Side-chain edits to a minibinder against restriction endonuclease subunit R

The site on restriction endonuclease subunit R from Cyanobacteriota posed a mixed chemical problem: a binder had to cover nonpolar side chains on helices and strands while accommodating the acidic and basic groups nearby. All structures and binding outcomes described here were computed, and none was measured.

Target sequence: MVLTLDATNLFLKDVHRLLKLQRRLNDSFTSLLSLPPVTESEQNALSEIRQTFESYYEAGKILEGQIQFLFISPLMWLSGFHHPQIKISLEVGIADIDIEDAETKIKGRMDILAATRCREEATVTALWVMLIESKNSSIDASEGLAQLLTYAYTGLTHQDSVWGVTTNGMDYQFVWVQKGEPPTYQLFPKLSLLYPEQSIQLLQVMKAICQQHRDA

Starting 66-residue minibinder: QNSNMPLYLQYAVLFQGYVYAEKYDDKELEKLVEELHKAIEEGKSAKEIRELMQKVLKRIAELKAQ

Folding the sequences together gives this model.
Amino acid sequence: MVLTLDATNLFLKDVHRLLKLQRRLNDSFTSLLSLPPVTESEQNALSEIRQTFESYYEAGKILEGQIQFLFISPLMWLSGFHHPQIKISLEVGIADIDIEDAETKIKGRMDILAATRCREEATVTALWVMLIESKNSSIDASEGLAQLLTYAYTGLTHQDSVWGVTTNGMDYQFVWVQKGEPPTYQLFPKLSLLYPEQSIQLLQVMKAICQQHRDA
Amino acid sequence: QNSNMPLYLQYAVLFQGYVYAEKYDDKELEKLVEELHKAIEEGKSAKEIRELMQKVLKRIAELKAQ
Repeated sequence: MVLTLDATNLFLKDVHRLLKLQRRLNDSFTSLLSLPPVTESEQNALSEIRQTFESYYEAGKILEGQIQFLFISPLMWLSGFHHPQIKISLEVGIADIDIEDAETKIKGRMDILAATRCREEATVTALWVMLIESKNSSIDASEGLAQLLTYAYTGLTHQDSVWGVTTNGMDYQFVWVQKGEPPTYQLFPKLSLLYPEQSIQLLQVMKAICQQHRDA
Repeated sequence: QNSNMPLYLQYAVLFQGYVYAEKYDDKELEKLVEELHKAIEEGKSAKEIRELMQKVLKRIAELKAQ
């Protein structure tokens, strides 16, 4: 009998054991990314987003749909994820992950996938630019890490590395998952929308990830 | 300008429109998103921008209801 697991029920220890992902801490985005500047107009937009988040947060729990619409969406627009070469897909099922001698399967659905529109003659698979796992504002962003890593792992079947971010609208935690024996992921420090300098870096990171795959 | 149409909300509506136009392969929504984007870039009036944002959100709601 095949045991089927849902990625939403996995703990980080399950991801490390079942997928053999090894964690690496990385405290420097510039080790992997060329961070572009943020314009004055973009800083003004970030200030508006921050003030709006504070207002909603002060009033109570912010629902996941509100996080996606009011906070993730404008950040993705400012970062350039509306570029014609990028396709945004919502609620995308992953390919089953078969564990060990195929006695365990892992299933799940990605919240948001940004991928390139691959036009290569020999390749029909889109390149994954970034995955986003979102939570409501009352849940720590790290609670999405197991899901995010599981989903990013499935991208390693067709590309060497995958960027992902887990967020509750306030904190944004990035990972860079890399193919290997064993596969690894680099865990970056959380960036908070509430702190002006961190929010600028958040936008820089998102812009850099967007630009990295578009140019390739 | 002071009609509660802040810039971040304009970006939110634009991105949602972009995503759902692609999801449903909807040419009407695609055109509305392009019109809204152009209006924002050209600095059209708050009234014009609000009307276009409402059209985008209405079309998204119609598509989700199908």

Below, residues numbered 41 or higher are the target's, and lower numbers are the binder's. The binder's first helix ran from the target's E48, past F69, P74 and W77, to the strand residues K87, I88 and L90. Each candidate was made from, and compared with, the best design up to that point, called the reference.

Swapping in Y11K+Y18H was predicted to leave a weaker binder. In the first helix, K11 still lay against the target's P74, W77 and L78 but no longer reached A45. H18 kept H82 but lost the tyrosine's contact with I88 and its hydrogen bonds to the H83 and I86 backbone. Either those losses or the new charge in a nonpolar patch could have been responsible.

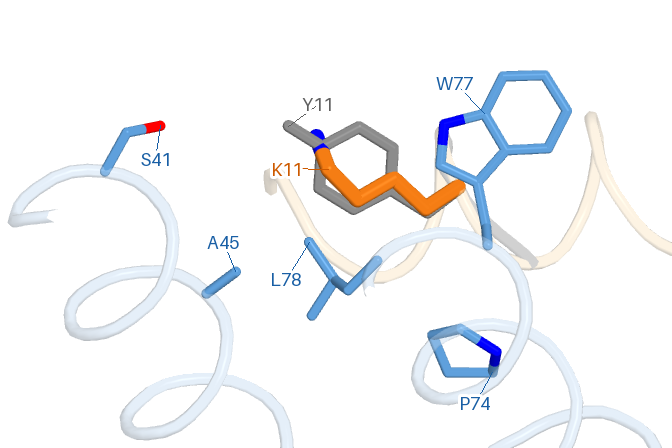
Y11K beside A45, P74, W77 and L78, with the old side chain gray, the new one orange and target residues blue. Dashes in these pictures mark polar contacts in a single prediction; only those that persist from model to model count as bonds in the text.

A12E+V19F was likely a major setback, and the complex could not be modelled reliably. A12 had rested against the target's F69 and P74, and V19 against I88 and L90. Glutamate may have buried a charge, or phenylalanine may have crowded the strand.

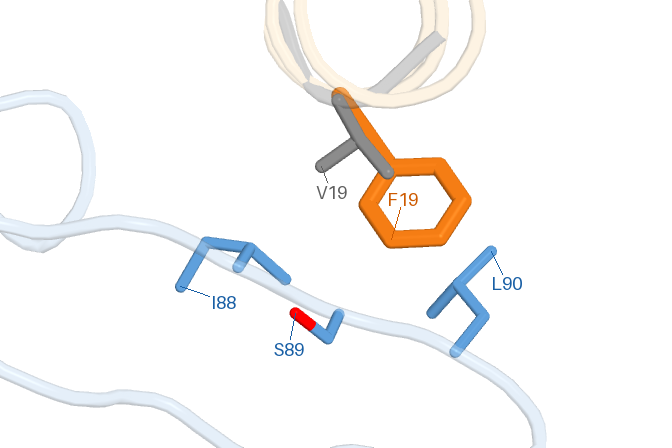
V19F overlaid on the reference pose, near target I88, S89 and L90.

Computationally, the candidate carrying L9M+L14Y+E22R bound far less favorably than the reference, with no dependable placement. L9 had touched the target's F69, and L14 its W77. E22 had lain along K87 and formed a salt bridge with R117, so an arginine there would plausibly be repelled, although that edit was not isolated.

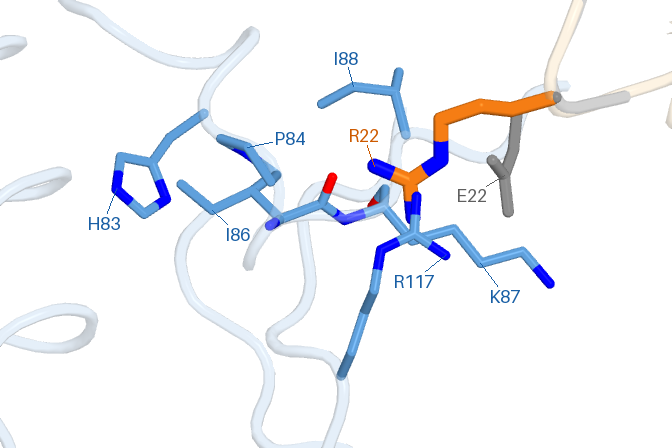
E22R overlaid on the reference pose, near target K87, I88 and R117.

With L7N+Y11T+Y18H, the modelled complex weakened. N7 only grazed the target's E48, where L7 had made a backbone hydrogen bond. The short T11 lost A45 and L78, and H18 again retained only H82. New contacts between Y8 and L70 apparently did not compensate.

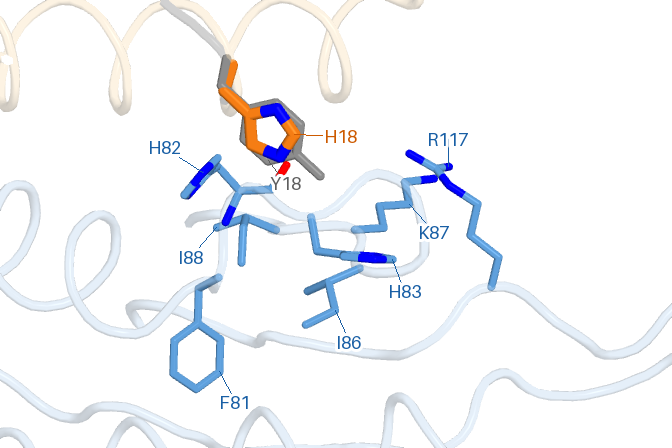
Y18H near target H82, H83, I86 and I88.

For L7R+Q16Y, predicted binding improved, and this candidate became the reference. R7 preserved the backbone hydrogen bond to the target's E48 and placed a positive charge in its vicinity. Y16 traded glutamine's hydrogen bond to S73 for close contact with that residue while remaining against F69, a natural partner for an aromatic ring. Either edit could have supplied the gain, which came even as Y18 shifted to W77 and gave up H82 and its backbone hydrogen bonds.

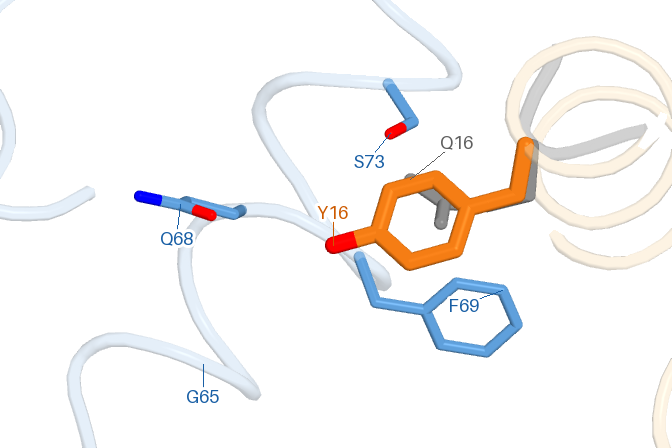
Q16Y beside target Q68, F69 and S73.

The computed effect of Y8W+L14V+E22A+H37F was strongly unfavorable, and no trustworthy arrangement emerged. Y8 had sat among the target's E48, I49, T52 and P74, hydrogen-bonding to T52, and tryptophan may have been too large there. Alanine also removed the charge that paired with R117, while L14 and the second helix's H37 had both touched W77.

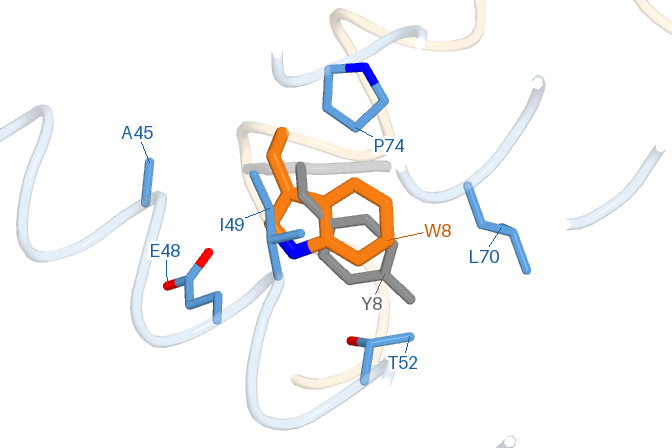
Y8W near target E48, I49, T52 and P74.

Introducing V13I+Y16A+V19M+E22D was expected to give a much weaker binder. I13 scarcely reached the target's F69, A16 kept F69 but lost S73, and Y8 lost its hydrogen bond to T52. M19 still met I88 and L90, and D22 held the R117 salt bridge without lying along K87. Removal of the ring at position 16 was a plausible, unproven cause.

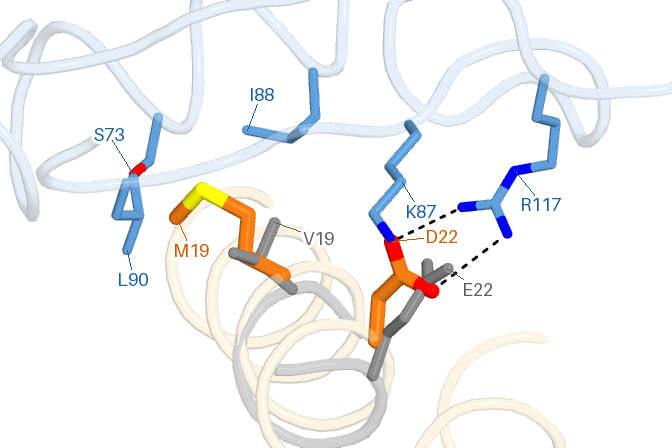
E22D and V19M near target K87, I88, L90 and R117.

A12Y+F15Q was probably a severe loss, leaving the binding geometry uncertain. F15 had nestled among the target's S73, M76, W77, F81 and I88, a largely hydrophobic pocket poorly suited to an amide. Tyrosine may also have overfilled the space that A12 occupied against F69.

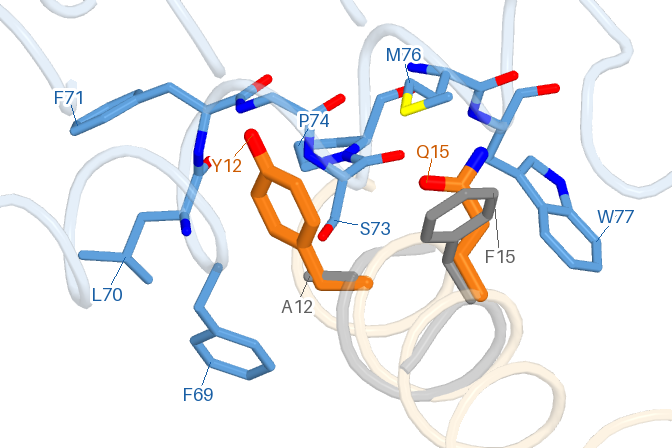
F15Q and A12Y overlaid on the reference pose, near target F69, S73, M76 and W77.

In the calculations, L9R+Y11F+F15Y bound far worse than the reference and yielded no credible pose. Arginine replaced a leucine that had touched the target's F69, position 11 lost its hydroxyl near P74, W77 and L78, and position 15 gained one in the hydrophobic pocket. Burying polar groups could have been costly, but the effects were not separable.

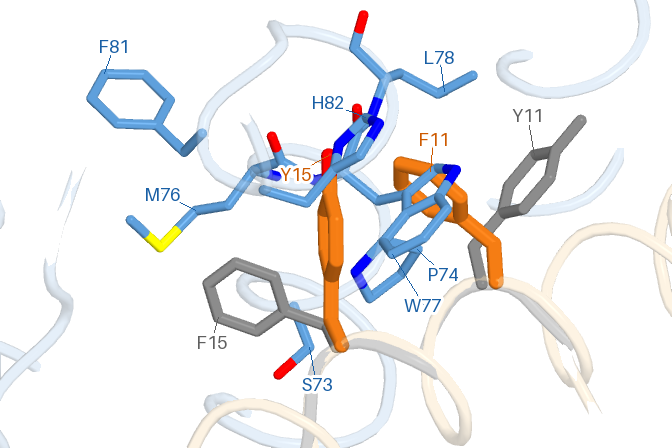
F15Y and Y11F overlaid on the reference pose, near target P74, M76, W77, L78 and F81.

With N4Y+Y18V, the predicted complex held about as well as before, so the reference was retained. Neither asparagine nor tyrosine at loop position 4 engaged the target consistently. V18 only brushed W77, on which Y18 had rested, suggesting that this ring contributed little in the current reference.

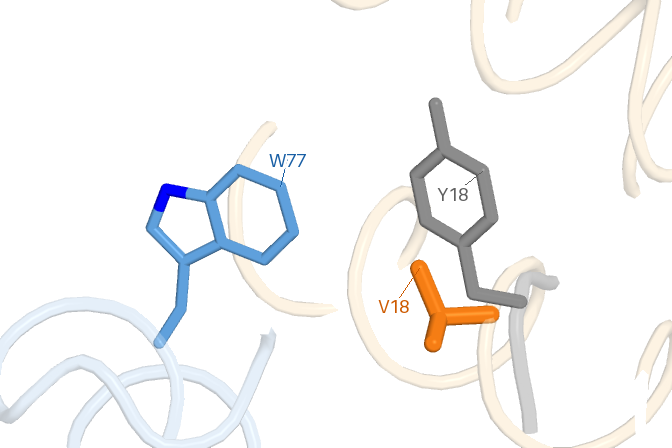
Y18V beside target W77.

Modelled binding improved with Y8M+Y18V+E22D+E35Q, and all these edits passed into the new reference. M8 lacked tyrosine's hydrogen bond to the target's T52 but kept its other contacts and added L70, consistent with a flexible nonpolar chain fitting this groove. D22 formed salt bridges with both K87 and R117. V18 skimmed W77 and H82, position 35 in the second helix stayed clear of the target, and V13 lost F69. Positions 8 and 22 offered the likeliest explanations, although E22D had also appeared in a much poorer candidate.

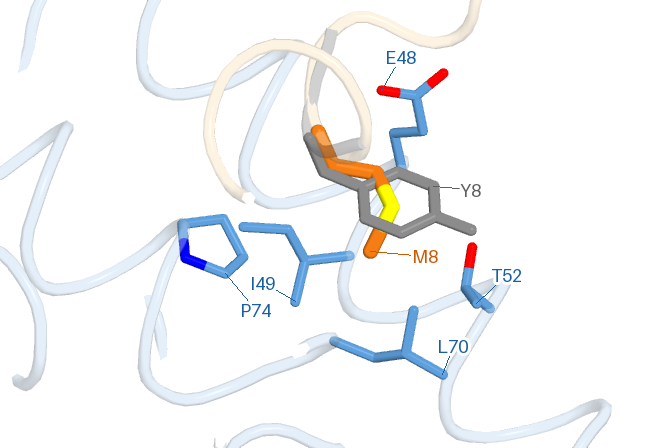
Y8M among target E48, I49, T52, L70 and P74.

R7A+L9I+Y20R was judged computationally to be strongly detrimental. A7 lost the backbone hydrogen bond to the target's E48, I9 left F69 and merely grazed L70, and R20 made only slight contact with L90, which the tyrosine ring had covered. Loosening at both ends of the helix probably outweighed a new contact between F15 and H82.

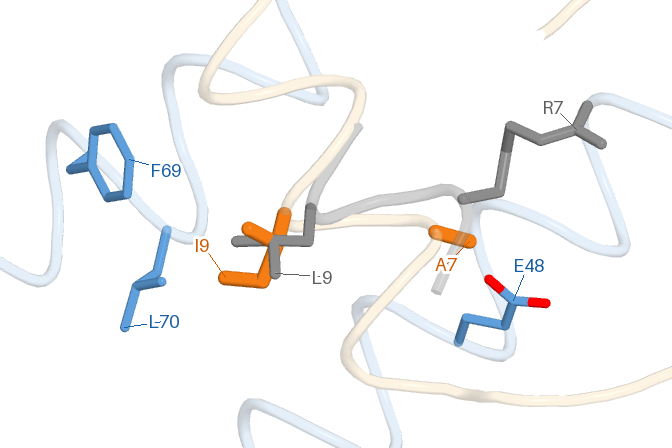
R7A and L9I near target E48, F69 and L70.

Substituting N4Y+M5V+I40V was predicted to make a stronger binder, which became the reference. This time Y4 lay against the target's E48 and hydrogen-bonded to it. Position 5 in the loop and position 40 in the second helix made no lasting target contact before or after. Y4 was thus the visible gain, but its earlier lack of contact suggested a dependence on the surrounding edits.

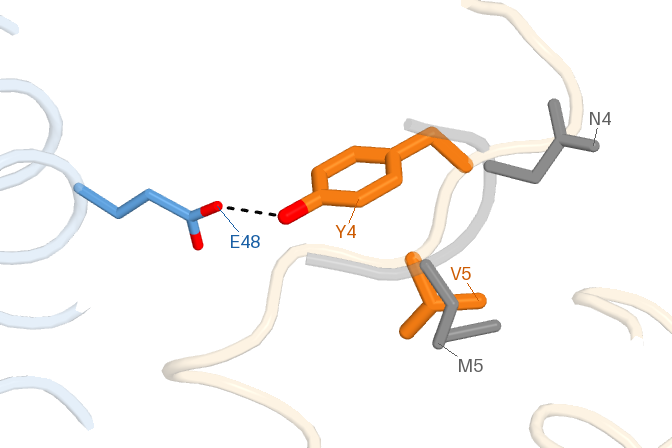
N4Y and M5V near target E48.

P6Q+M8F+F15Y+D22E was likely a large step backward, with no well-defined complex. Loop residue P6 had hardly touched the target's E48, M8 had fitted among I49, T52, L70, F71 and P74, and D22 had paired with K87 and R117. A rigid ring at position 8 or the pocket hydroxyl at 15 may have interfered, though tyrosine at 8 and glutamate at 22 had both been accommodated earlier.

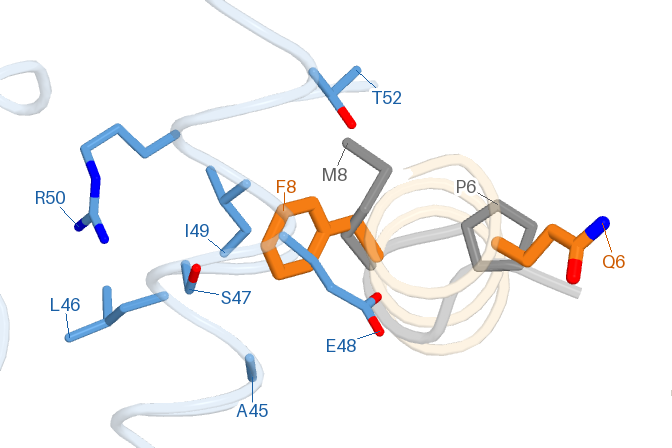
M8F and P6Q overlaid on the reference pose, near target E48, I49 and T52.

The candidate carrying P6Y+Y11L+V18Q was computed to bind much less well than the reference. Y6 made no persistent target contact, L11 retained P74, W77 and L78, and Q18 added a hydrogen bond to the H82 backbone. However, Y4 lost its hydrogen bond to E48, and F15 lost F81. Removing proline may have unsettled the loop, but the contacts did not fully explain so large a decline.

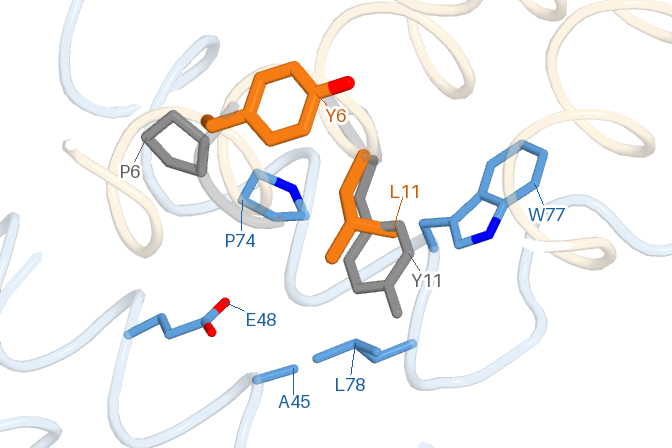
Y11L and P6Y near target E48, P74, W77 and L78.

The best design carried N4Y+M5V+L7R+Y8M+Q16Y+Y18V+E22D+E35Q+I40V. It was predicted to bind far better than the start, with a confidently modelled interface in which R7 also hydrogen-bonded to the target's S41.

Final sequence: QNSYVPRMLQYAVLFYGVVYADKYDDKELEKLVEQLHKAVEEGKSAKEIRELMQKVLKRIAELKAQ

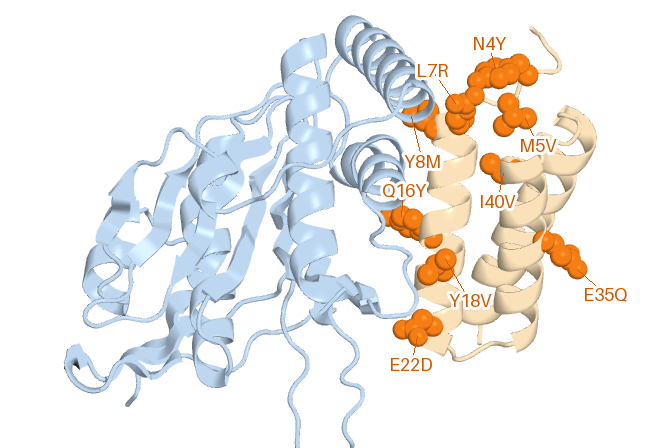
The final complex, with the target pale blue, the binder pale orange and side chains that differ from the start shown as orange spheres.

Overall, the predictions favored a hydrophobic helical face with polar anchors at its ends. Its center comprised flexible M8 in the target's I49 and L70 groove, Y11 over P74, W77 and L78, small A12 and aromatic Y16 against F69, and F15 in the pocket lined by M76, W77 and F81. L14 and H37 flanked W77, while V19 and Y20 covered the strand around L90. The favored anchors were Y4 and R7 at E48, and an acid at position 22 facing K87 and R117. Position 18 tolerated valine once its original hydrogen bonds were gone. Because edits came in groups, the warnings remained inferences: the predictions disfavored polar groups at 15, charge or bulk at 12, loss of the acid at 22, and replacement of P6 or Y11.